# A Nanobody at the Helical Face of a CheY-like Protein

A protein surface that mixes exposed hydrocarbon with charged groups poses a double problem: a partner must cover the nonpolar atoms without stranding the charges away from water. The target here, a CheY-like chemotaxis protein from Verrucomicrobiaceae, offered such a surface, a largely helical face with leucine and phenylalanine set among acidic residues and arginines.

The target sequence was: MSDTPISAPSAHGGPLKVLVVDDGRSSADVLGLFFELEGHQVTVVYDGSSALEKVREVPPDLIVMDLNMPGLSGYETAGMIREMEGGGGIHLYALSGGLADVEGVKAREAGFDGFLPKPVVPDDLRALLAGLPV

The starting binder, a nanobody (VHH), was: EVQLVESGGGLVQPGGSLRLSCTASGMDFDGNAMGWYRQAPGNQRELAATILGPDMKFYADSVKGRFTISRDKNTVYLQMNSLKPEDTAVYYCHLLARPEDGPFQSYWGQGTQVTVSS

This is the structural model for those sequences.
Amino acid sequence: MSDTPISAPSAHGGPLKVLVVDDGRSSADVLGLFFELEGHQVTVVYDGSSALEKVREVPPDLIVMDLNMPGLSGYETAGMIREMEGGGGIHLYALSGGLADVEGVKAREAGFDGFLPKPVVPDDLRALLAGLPV
Amino acid sequence: EVQLVESGGGLVQPGGSLRLSCTASGMDFDGNAMGWYRQAPGNQRELAATILGPDMKFYADSVKGRFTISRDKNTVYLQMNSLKPEDTAVYYCHLLARPEDGPFQSYWGQGTQVTVSS
């Protein structure tokens, strides 16, 4: 077993399956790197359709997804995920570049559990992970 | 084949400074992380600092304010100021990447010794 992970498993007792969804490749890759460095099993995709495909293949524990994507928006994709069997159990967090109060209401109506403001900083990501229910 | 070449370690007095560098070769990946882990005798390897993309930097609590990580393309630097005996360790360059958008993979340098001693 390699000792390459930068941290021990999180407070909720082990690696999560994390799906990162953002049409901005650099943004998506940076978030993926963060979760991988934290010791999680990470999949990165760049659009809503690919996200739906991955959820169907292996339901993740956590999805972090940009709201504003061409084609299927994050709002539309979240709604579709919540309609899937078992989709209500997935922790679903929005990436928000806009005003939190405006996008937060729309995101919650679409089925998101919370949001991460852009630009994403390490403390916000660590707080998200620490706050996830077991 | 990915290779990581470190330099800059050595012996320094407490309060002194060292600058580590590491150059990655054999790759052309967007969206990788480069950084430094350290391992003192009898301890597990632990993160000292890492830089993700252009602007996201992570530091262990034990080095915040004293160490500064920076990066120019495939070369990562660690400026270590106000060094303490507790910083004595082998420092390993680390690269985390997704070759061809596949699984994340870690790559490690051979390590460079940093010794802080009177």

Residues were numbered sequentially along each chain, not by an antibody scheme. Each mutant of the binder was built from, and compared with, the best design so far, termed the working design. All structures and effects of mutation came from computation, and none was measured experimentally.

## CDR2, CDR3 and the central helix

Changing phenylalanine 58 to tyrosine appeared, in the model, to have little effect on binding. In CDR2, Phe58 had rested against the target's Phe34 and Pro122. Tyrosine kept the first contact, exchanged the second for Arg126 and hydrogen-bonded to Glu38, while the binder's Trp108 left target Thr4. These changes may have cancelled out, and phenylalanine was retained.

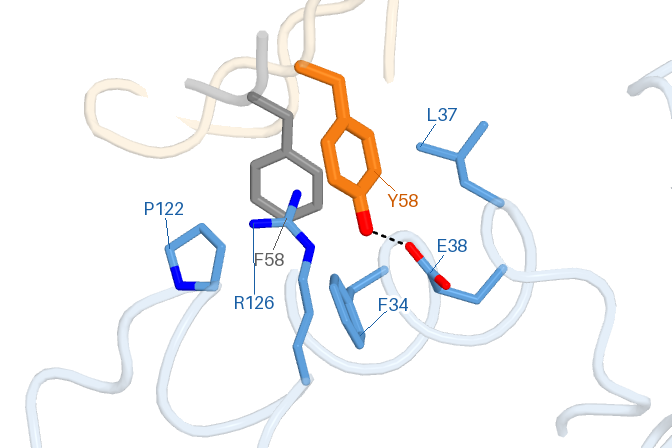
Phenylalanine 58 to tyrosine, with the old side chain gray, the new one orange, and target Phe34, Leu37, Glu38, Pro122 and Arg126 blue. Dashes in these pictures mark polar contacts in a single prediction; a bond that most other predictions lack is treated as absent in the text.

Carrying leucine 96 to isoleucine, arginine 98 to tyrosine and serine 106 to lysine, all in CDR3, the binder was predicted to bind far worse and could not be placed reliably. Leu96 had covered target Leu33, Glu36 and Leu37, whereas Ser106 had no stable partner. Arg98 had formed a salt bridge with target Asp29, lain against Val44 and hydrogen-bonded to Tyr46. Losing its charge was a plausible cause, though not an isolated one.

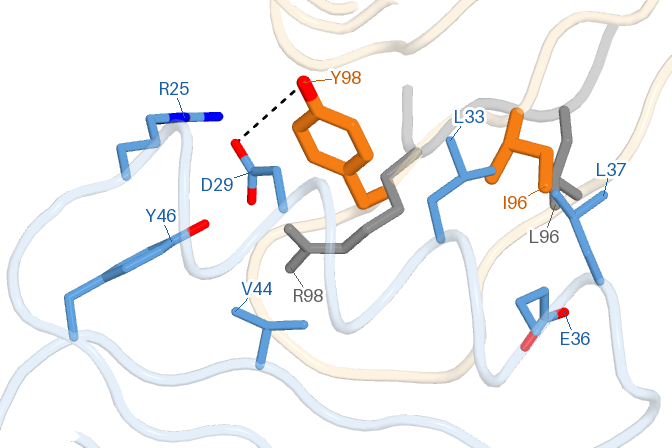
Leucine 96 to isoleucine and arginine 98 to tyrosine, near target Asp29, Leu33, Glu36, Leu37, Val44 and Tyr46.

Histidine 94 to arginine, together with leucine 96 to methionine, was expected to weaken the complex. At the base of CDR3, either residue at 94 only grazed target Leu37, and methionine met the same partners as leucine. Apart from the binder's Trp108 leaving target Thr4, the contacts offered no explanation.

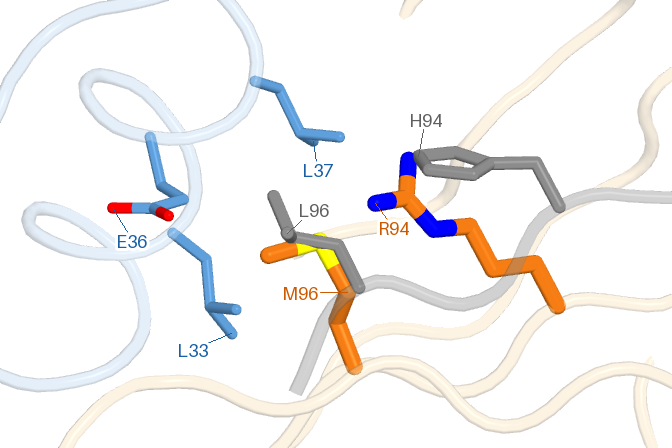
Leucine 96 to methionine and histidine 94 to arginine, beside target Leu33, Glu36 and Leu37.

Phenylalanine 104 to valine was a large predicted loss for binding. This CDR3 ring had spanned Gly32, Leu33 and Glu36 on the target's helix and Val42 and Val44 on the adjacent strand. Glycine leaves room on a helix for a flat ring, and valine was probably too short to fill it. No dependable complex emerged.

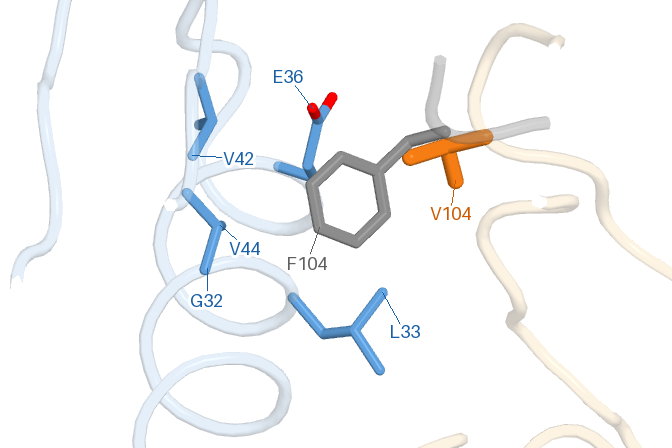
Phenylalanine 104 to valine, among target Gly32, Leu33, Glu36, Val42 and Val44.

As for aspartate 101 to lysine, the mutant was computed to bind much more loosely, with no well-defined placement. Asp101 in CDR3 had formed a salt bridge with target Arg25, so reversing its charge presumably turned attraction into repulsion. The starting sequence remained the working design.

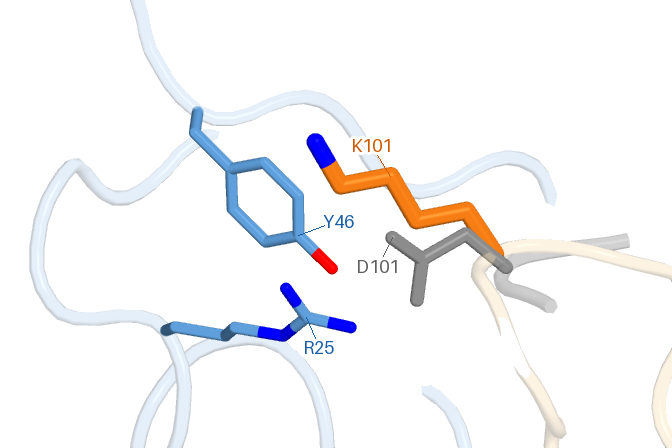
Aspartate 101 to lysine, with target Arg25 and Tyr46.

Aspartate 55 to threonine, combined with leucine 96 to lysine, appeared to improve predicted binding, and both entered the working design. Position 55 in CDR2 made no lasting contact in either form. Lys96 gave up target Leu37 but still lay against Leu33 and formed a salt bridge with Glu36, as suits a hydrocarbon chain ending in a positive charge. The binder shifted, moving its Met56 from target Val30 to Phe34 and bringing its Phe58 onto target Leu37 in place of its Leu52. The salt bridge may have helped, but neither mutation was tested alone.

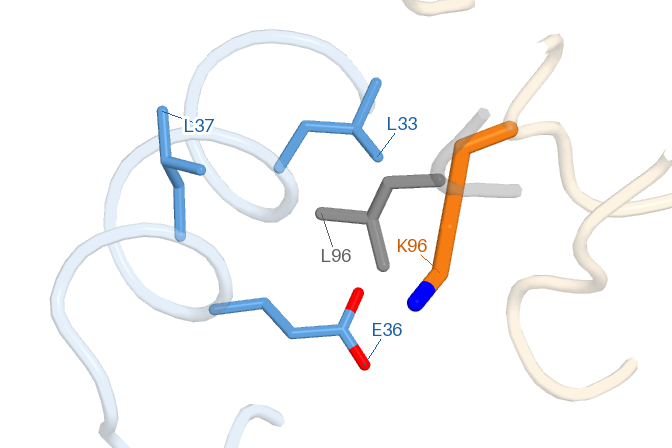
Leucine 96 to lysine, beside target Leu33, Glu36 and Leu37.

With leucine 52 to glutamate, phenylalanine 58 to aspartate and aspartate 101 to isoleucine, the binder was predicted to bind far worse than the working design, and its position became uncertain. In CDR2, Leu52 had covered target Leu33 and Phe34, and Phe58 had met target Phe34, Leu37, Pro122 and Arg126. Burying carboxylates on this mostly nonpolar patch was probably costly, and isoleucine could not keep the salt bridge to target Arg25.

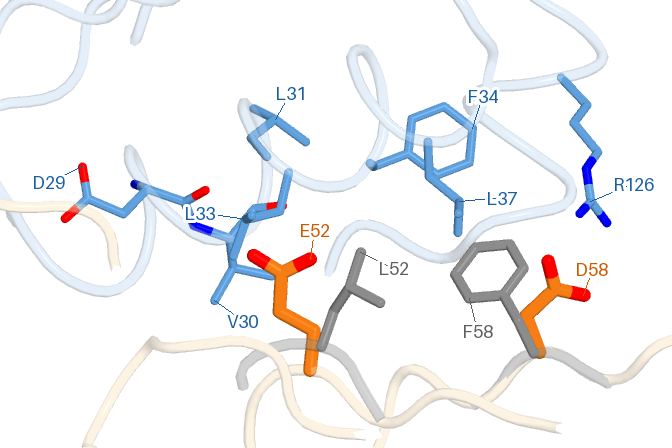
Phenylalanine 58 to aspartate and leucine 52 to glutamate, superposed on the earlier pose near target Leu33, Phe34, Leu37 and Arg126.

Phenylalanine 104 to tyrosine was expected to weaken the complex greatly. The ring kept target Gly32 and Leu33 but lost Asp29, Glu36 and Val44, all of which phenylalanine had reached in this working design. The added hydroxyl seemed hard to accommodate in this particular setting.

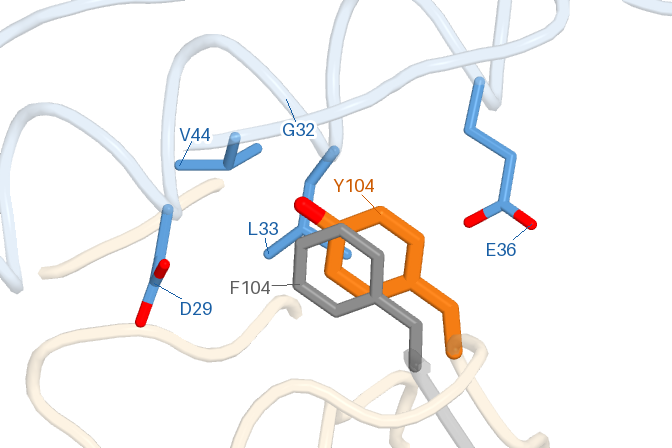
Phenylalanine 104 to tyrosine, with target Asp29, Gly32, Leu33, Glu36 and Val44.

## The polar end of the helix

Glycine 31 to asparagine was a large computed loss for binding. This CDR1 glycine had only skimmed target Ser26, Asp29, Val30 and Leu33. Asparagine hydrogen-bonded to Ser26 and leaned on Asp29, while the binder moved and its Met56 traded target Phe34 for Val30. The added contacts did not explain the loss, although the displacement may have contributed.

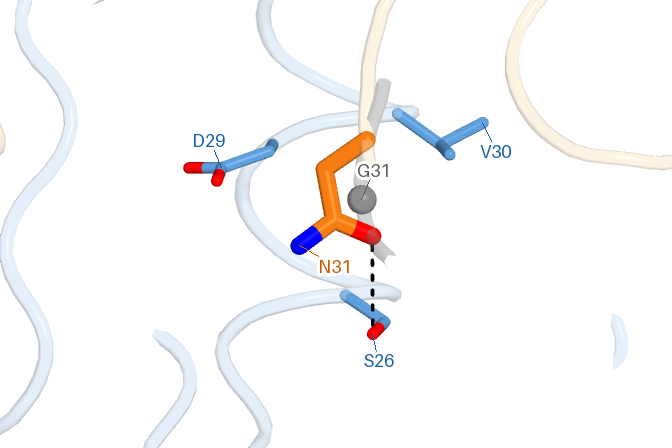
Glycine 31 to asparagine, facing target Ser26, Asp29 and Val30.

In the case of glycine 31 to serine, glycine 53 to tyrosine and lysine 96 to alanine, modelled binding was far looser and no credible arrangement was found. Gly53 in CDR2 had sat just within reach of target Val30, where a bulky ring might have clashed. Alanine also removed the salt bridge to target Glu36, and these effects could not be separated.

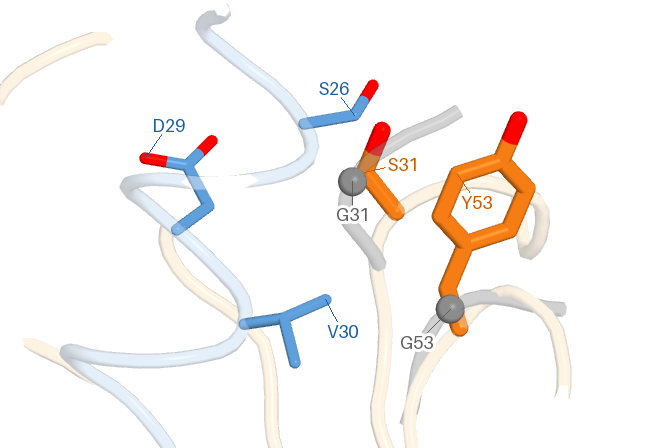
Glycine 31 to serine and glycine 53 to tyrosine, near target Ser26, Asp29 and Val30.

Glutamate 100 to arginine appeared to leave predicted binding about the same, and it was not adopted. Glu100 in CDR3 had been linked to target Arg25 by a backbone hydrogen bond, and arginine merely brushed that residue. Unlike its neighbour Asp101, it had no salt bridge to lose, which may explain why charge reversal was tolerated.

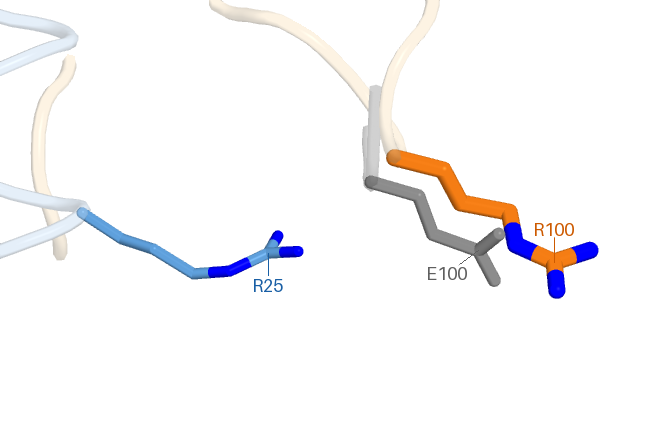
Glutamate 100 to arginine, beside target Arg25.

## The nonpolar patch and its margins

Carrying phenylalanine 58 to tyrosine, now alongside Thr55 and Lys96, the binder was predicted to bind better and became the working design. The ring kept target Phe34 and Leu37, left Pro122 and Arg126, and settled against Glu38 with a hydrogen bond. The binder's Leu52 and Met56 regained target Leu37 and Val30, respectively, although CDR3 lost some contacts and binder Lys64 approached the like-charged target Arg126. Tyrosine suits a border between nonpolar surface and a carboxylate, but its earlier neutrality suggested that the benefit depended on how the binder sat.

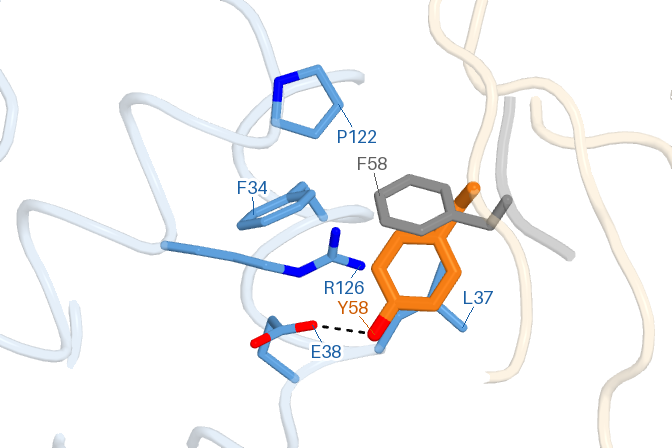
Phenylalanine 58 to tyrosine, among target Phe34, Leu37, Glu38, Pro122 and Arg126.

The combination of glycine 31 to asparagine, lysine 57 to leucine and phenylalanine 104 to tyrosine was expected to weaken the complex severely. Asn31 lay against target Ser26 and Asp29 without a hydrogen bond, and position 57 in CDR2 hardly reached target Pro122 in either form. The ring at 104 kept target Leu33 and exchanged Asp29 for Glu36 and Val42. These contacts did not account for so large a decline.

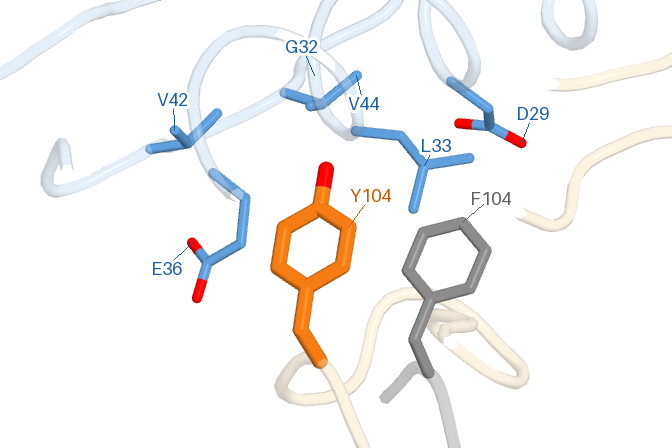
Phenylalanine 104 to tyrosine, with target Asp29, Gly32, Leu33, Glu36, Val42 and Val44.

Aspartate 30 to glutamate, threonine 50 to phenylalanine and lysine 96 to tyrosine together were a heavy predicted loss, leaving the binding geometry unresolved. Asp30 in CDR1 and Thr50 in CDR2 had made only glancing contact with target Ser26 and Leu37, respectively. The new rings may have crowded the helix, and tyrosine could not replace the salt bridge to target Glu36.

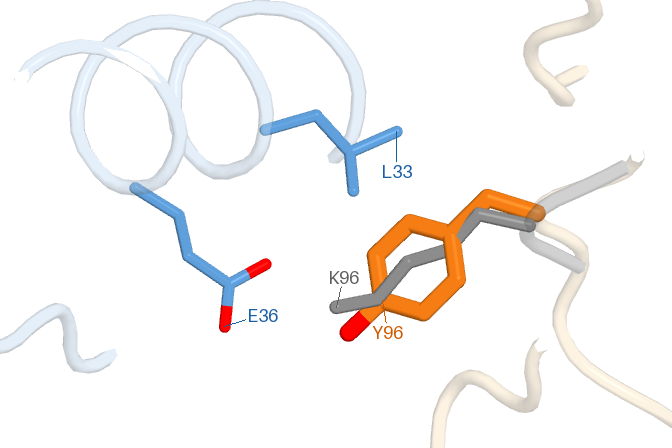
Lysine 96 to tyrosine, superposed on the earlier pose beside target Leu33 and Glu36.

As for glycine 31 to asparagine, lysine 96 to leucine and phenylalanine 104 to tyrosine, this mutant was computed to bind more tightly and became the working design. Leu96 gave up the salt bridge and again covered target Leu33, Glu36 and Leu37. Tyr104 spread over target Gly32, Leu33, Glu36 and Val42, while Asn31 hydrogen-bonded to target Ser26 and rested on Asp29. The binder shifted, and its framework residues Asp61 and Lys64 formed salt bridges with target Arg126 and Asp123, respectively.

Asn31 and Tyr104 had each been strongly unfavorable in the presence of Lys96. Restoring leucine may have allowed a pose that accommodated both, although no pair of mutants differed at position 96 alone.

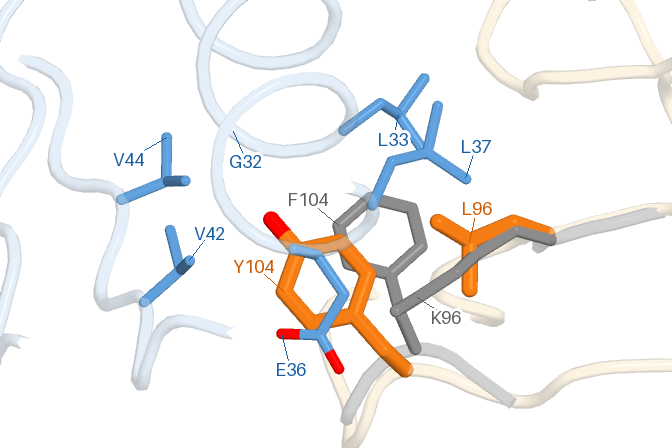
Phenylalanine 104 to tyrosine and lysine 96 to leucine, with the earlier binder superposed on the new pose near target Gly32, Leu33, Glu36, Leu37 and Val42.

## CDR3 between helix and strand

Leucine 96 to phenylalanine, with tyrosine 104 to alanine, appeared to impair modelled binding greatly. Phe96 met target Asp29 and Leu33 but lost Glu36 and Leu37, while Ala104 reached only target Asp29. The binder moved, and its Asn31 lost hold of target Ser26 and Asp29. A ring at 96 seemingly could not substitute for one at 104.

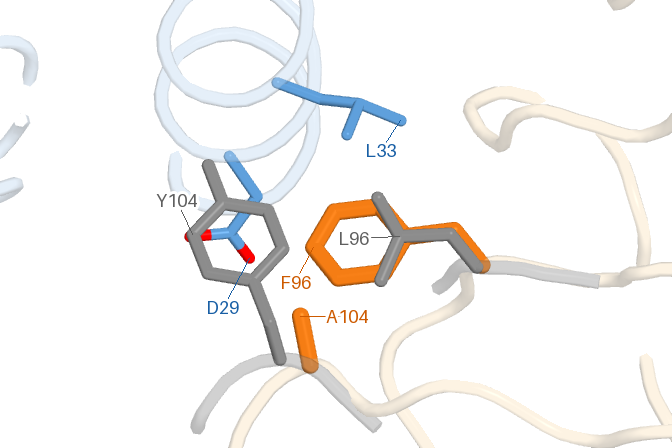
Tyrosine 104 to alanine and leucine 96 to phenylalanine, with the earlier binder superposed on the new pose near target Asp29 and Leu33.

Carrying arginine 98 to phenylalanine alone, the binder was predicted to bind far worse and had no trustworthy placement. Phenylalanine might still have covered target Val44, but it could supply neither the salt bridge to Asp29 nor the hydrogen bond to Tyr46. The site therefore seemed to need arginine's charged, hydrogen-bonding tip.

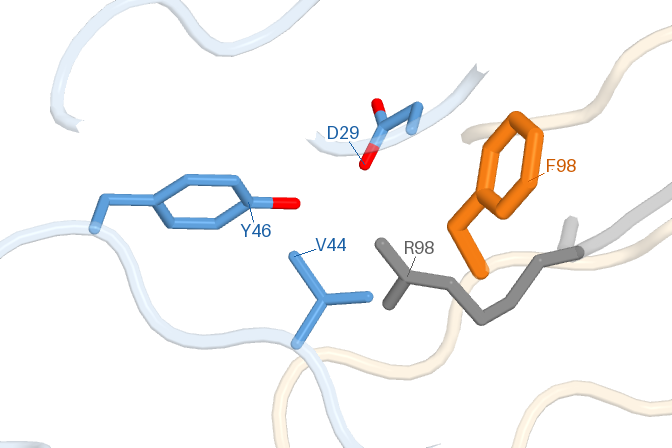
Arginine 98 to phenylalanine, with target Asp29, Val44 and Tyr46.

Leucine 96 to tyrosine, paired with arginine 98 to isoleucine, was expected to weaken the complex drastically, and no reliable bound structure resulted. Isoleucine removed the same polar links to target Asp29 and Tyr46, while tyrosine may have been too bulky for leucine's place over target Leu33, Glu36 and Leu37. Neither mutation was kept.

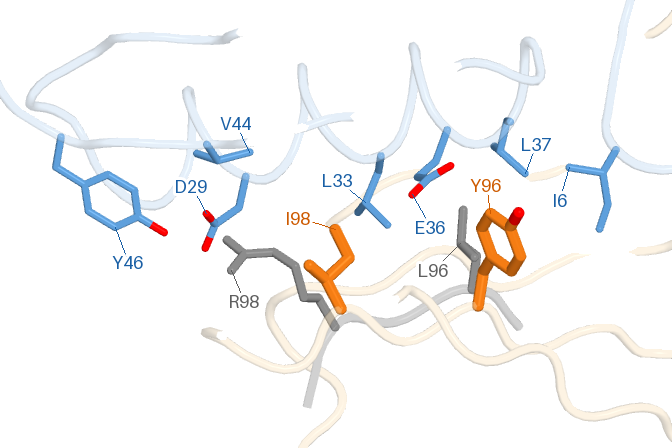
Leucine 96 to tyrosine and arginine 98 to isoleucine, near target Asp29, Leu33, Glu36, Leu37, Val44 and Tyr46.

## The interface as a whole

The best design carried glycine 31 to asparagine, aspartate 55 to threonine, phenylalanine 58 to tyrosine and phenylalanine 104 to tyrosine, with the original leucine restored at 96. It was predicted to bind far better than the starting nanobody, and its interface was modelled with confidence.

Its sequence was: EVQLVESGGGLVQPGGSLRLSCTASGMDFDNNAMGWYRQAPGNQRELAATILGPTMKYYADSVKGRFTISRDKNTVYLQMNSLKPEDTAVYYCHLLARPEDGPYQSYWGQGTQVTVSS

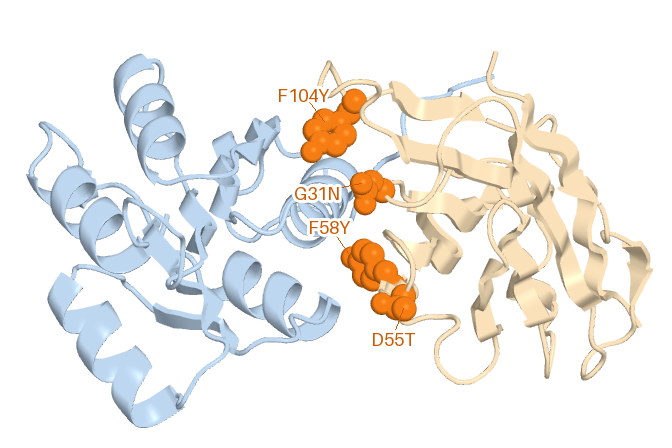
The final complex, with the target pale blue, the binder pale orange and the side chains that differ from the start as orange spheres.

The predictions favored a nonpolar centre, with the binder's Leu52 and Leu96 covering the target helix around Leu33 and Leu37, and its Met56 bridging target Val30 and Pro122. They favored an aromatic ring on either side: one at 104, between helix and strand, and a tyrosine at 58 that could lie on target Phe34 while bonding to Glu38. At the rim they favored complementary charges, above all binder Arg98 against target Asp29 and binder Asp101 against target Arg25, accompanied in the best design by framework salt bridges to target Asp123 and Arg126.

Binder positions 31, 96 and 104 were best chosen together, since Lys96 fared well with Gly31 and Phe104, whereas Asn31 and Tyr104 were favored only alongside Leu96. The predictions argued against a small residue at 104, an uncharged one at 98 or a positive one at 101. On the weaker evidence of combined mutations, they also disfavored acidic residues at 52 and 58 and bulky rings at 50, 53 or 96.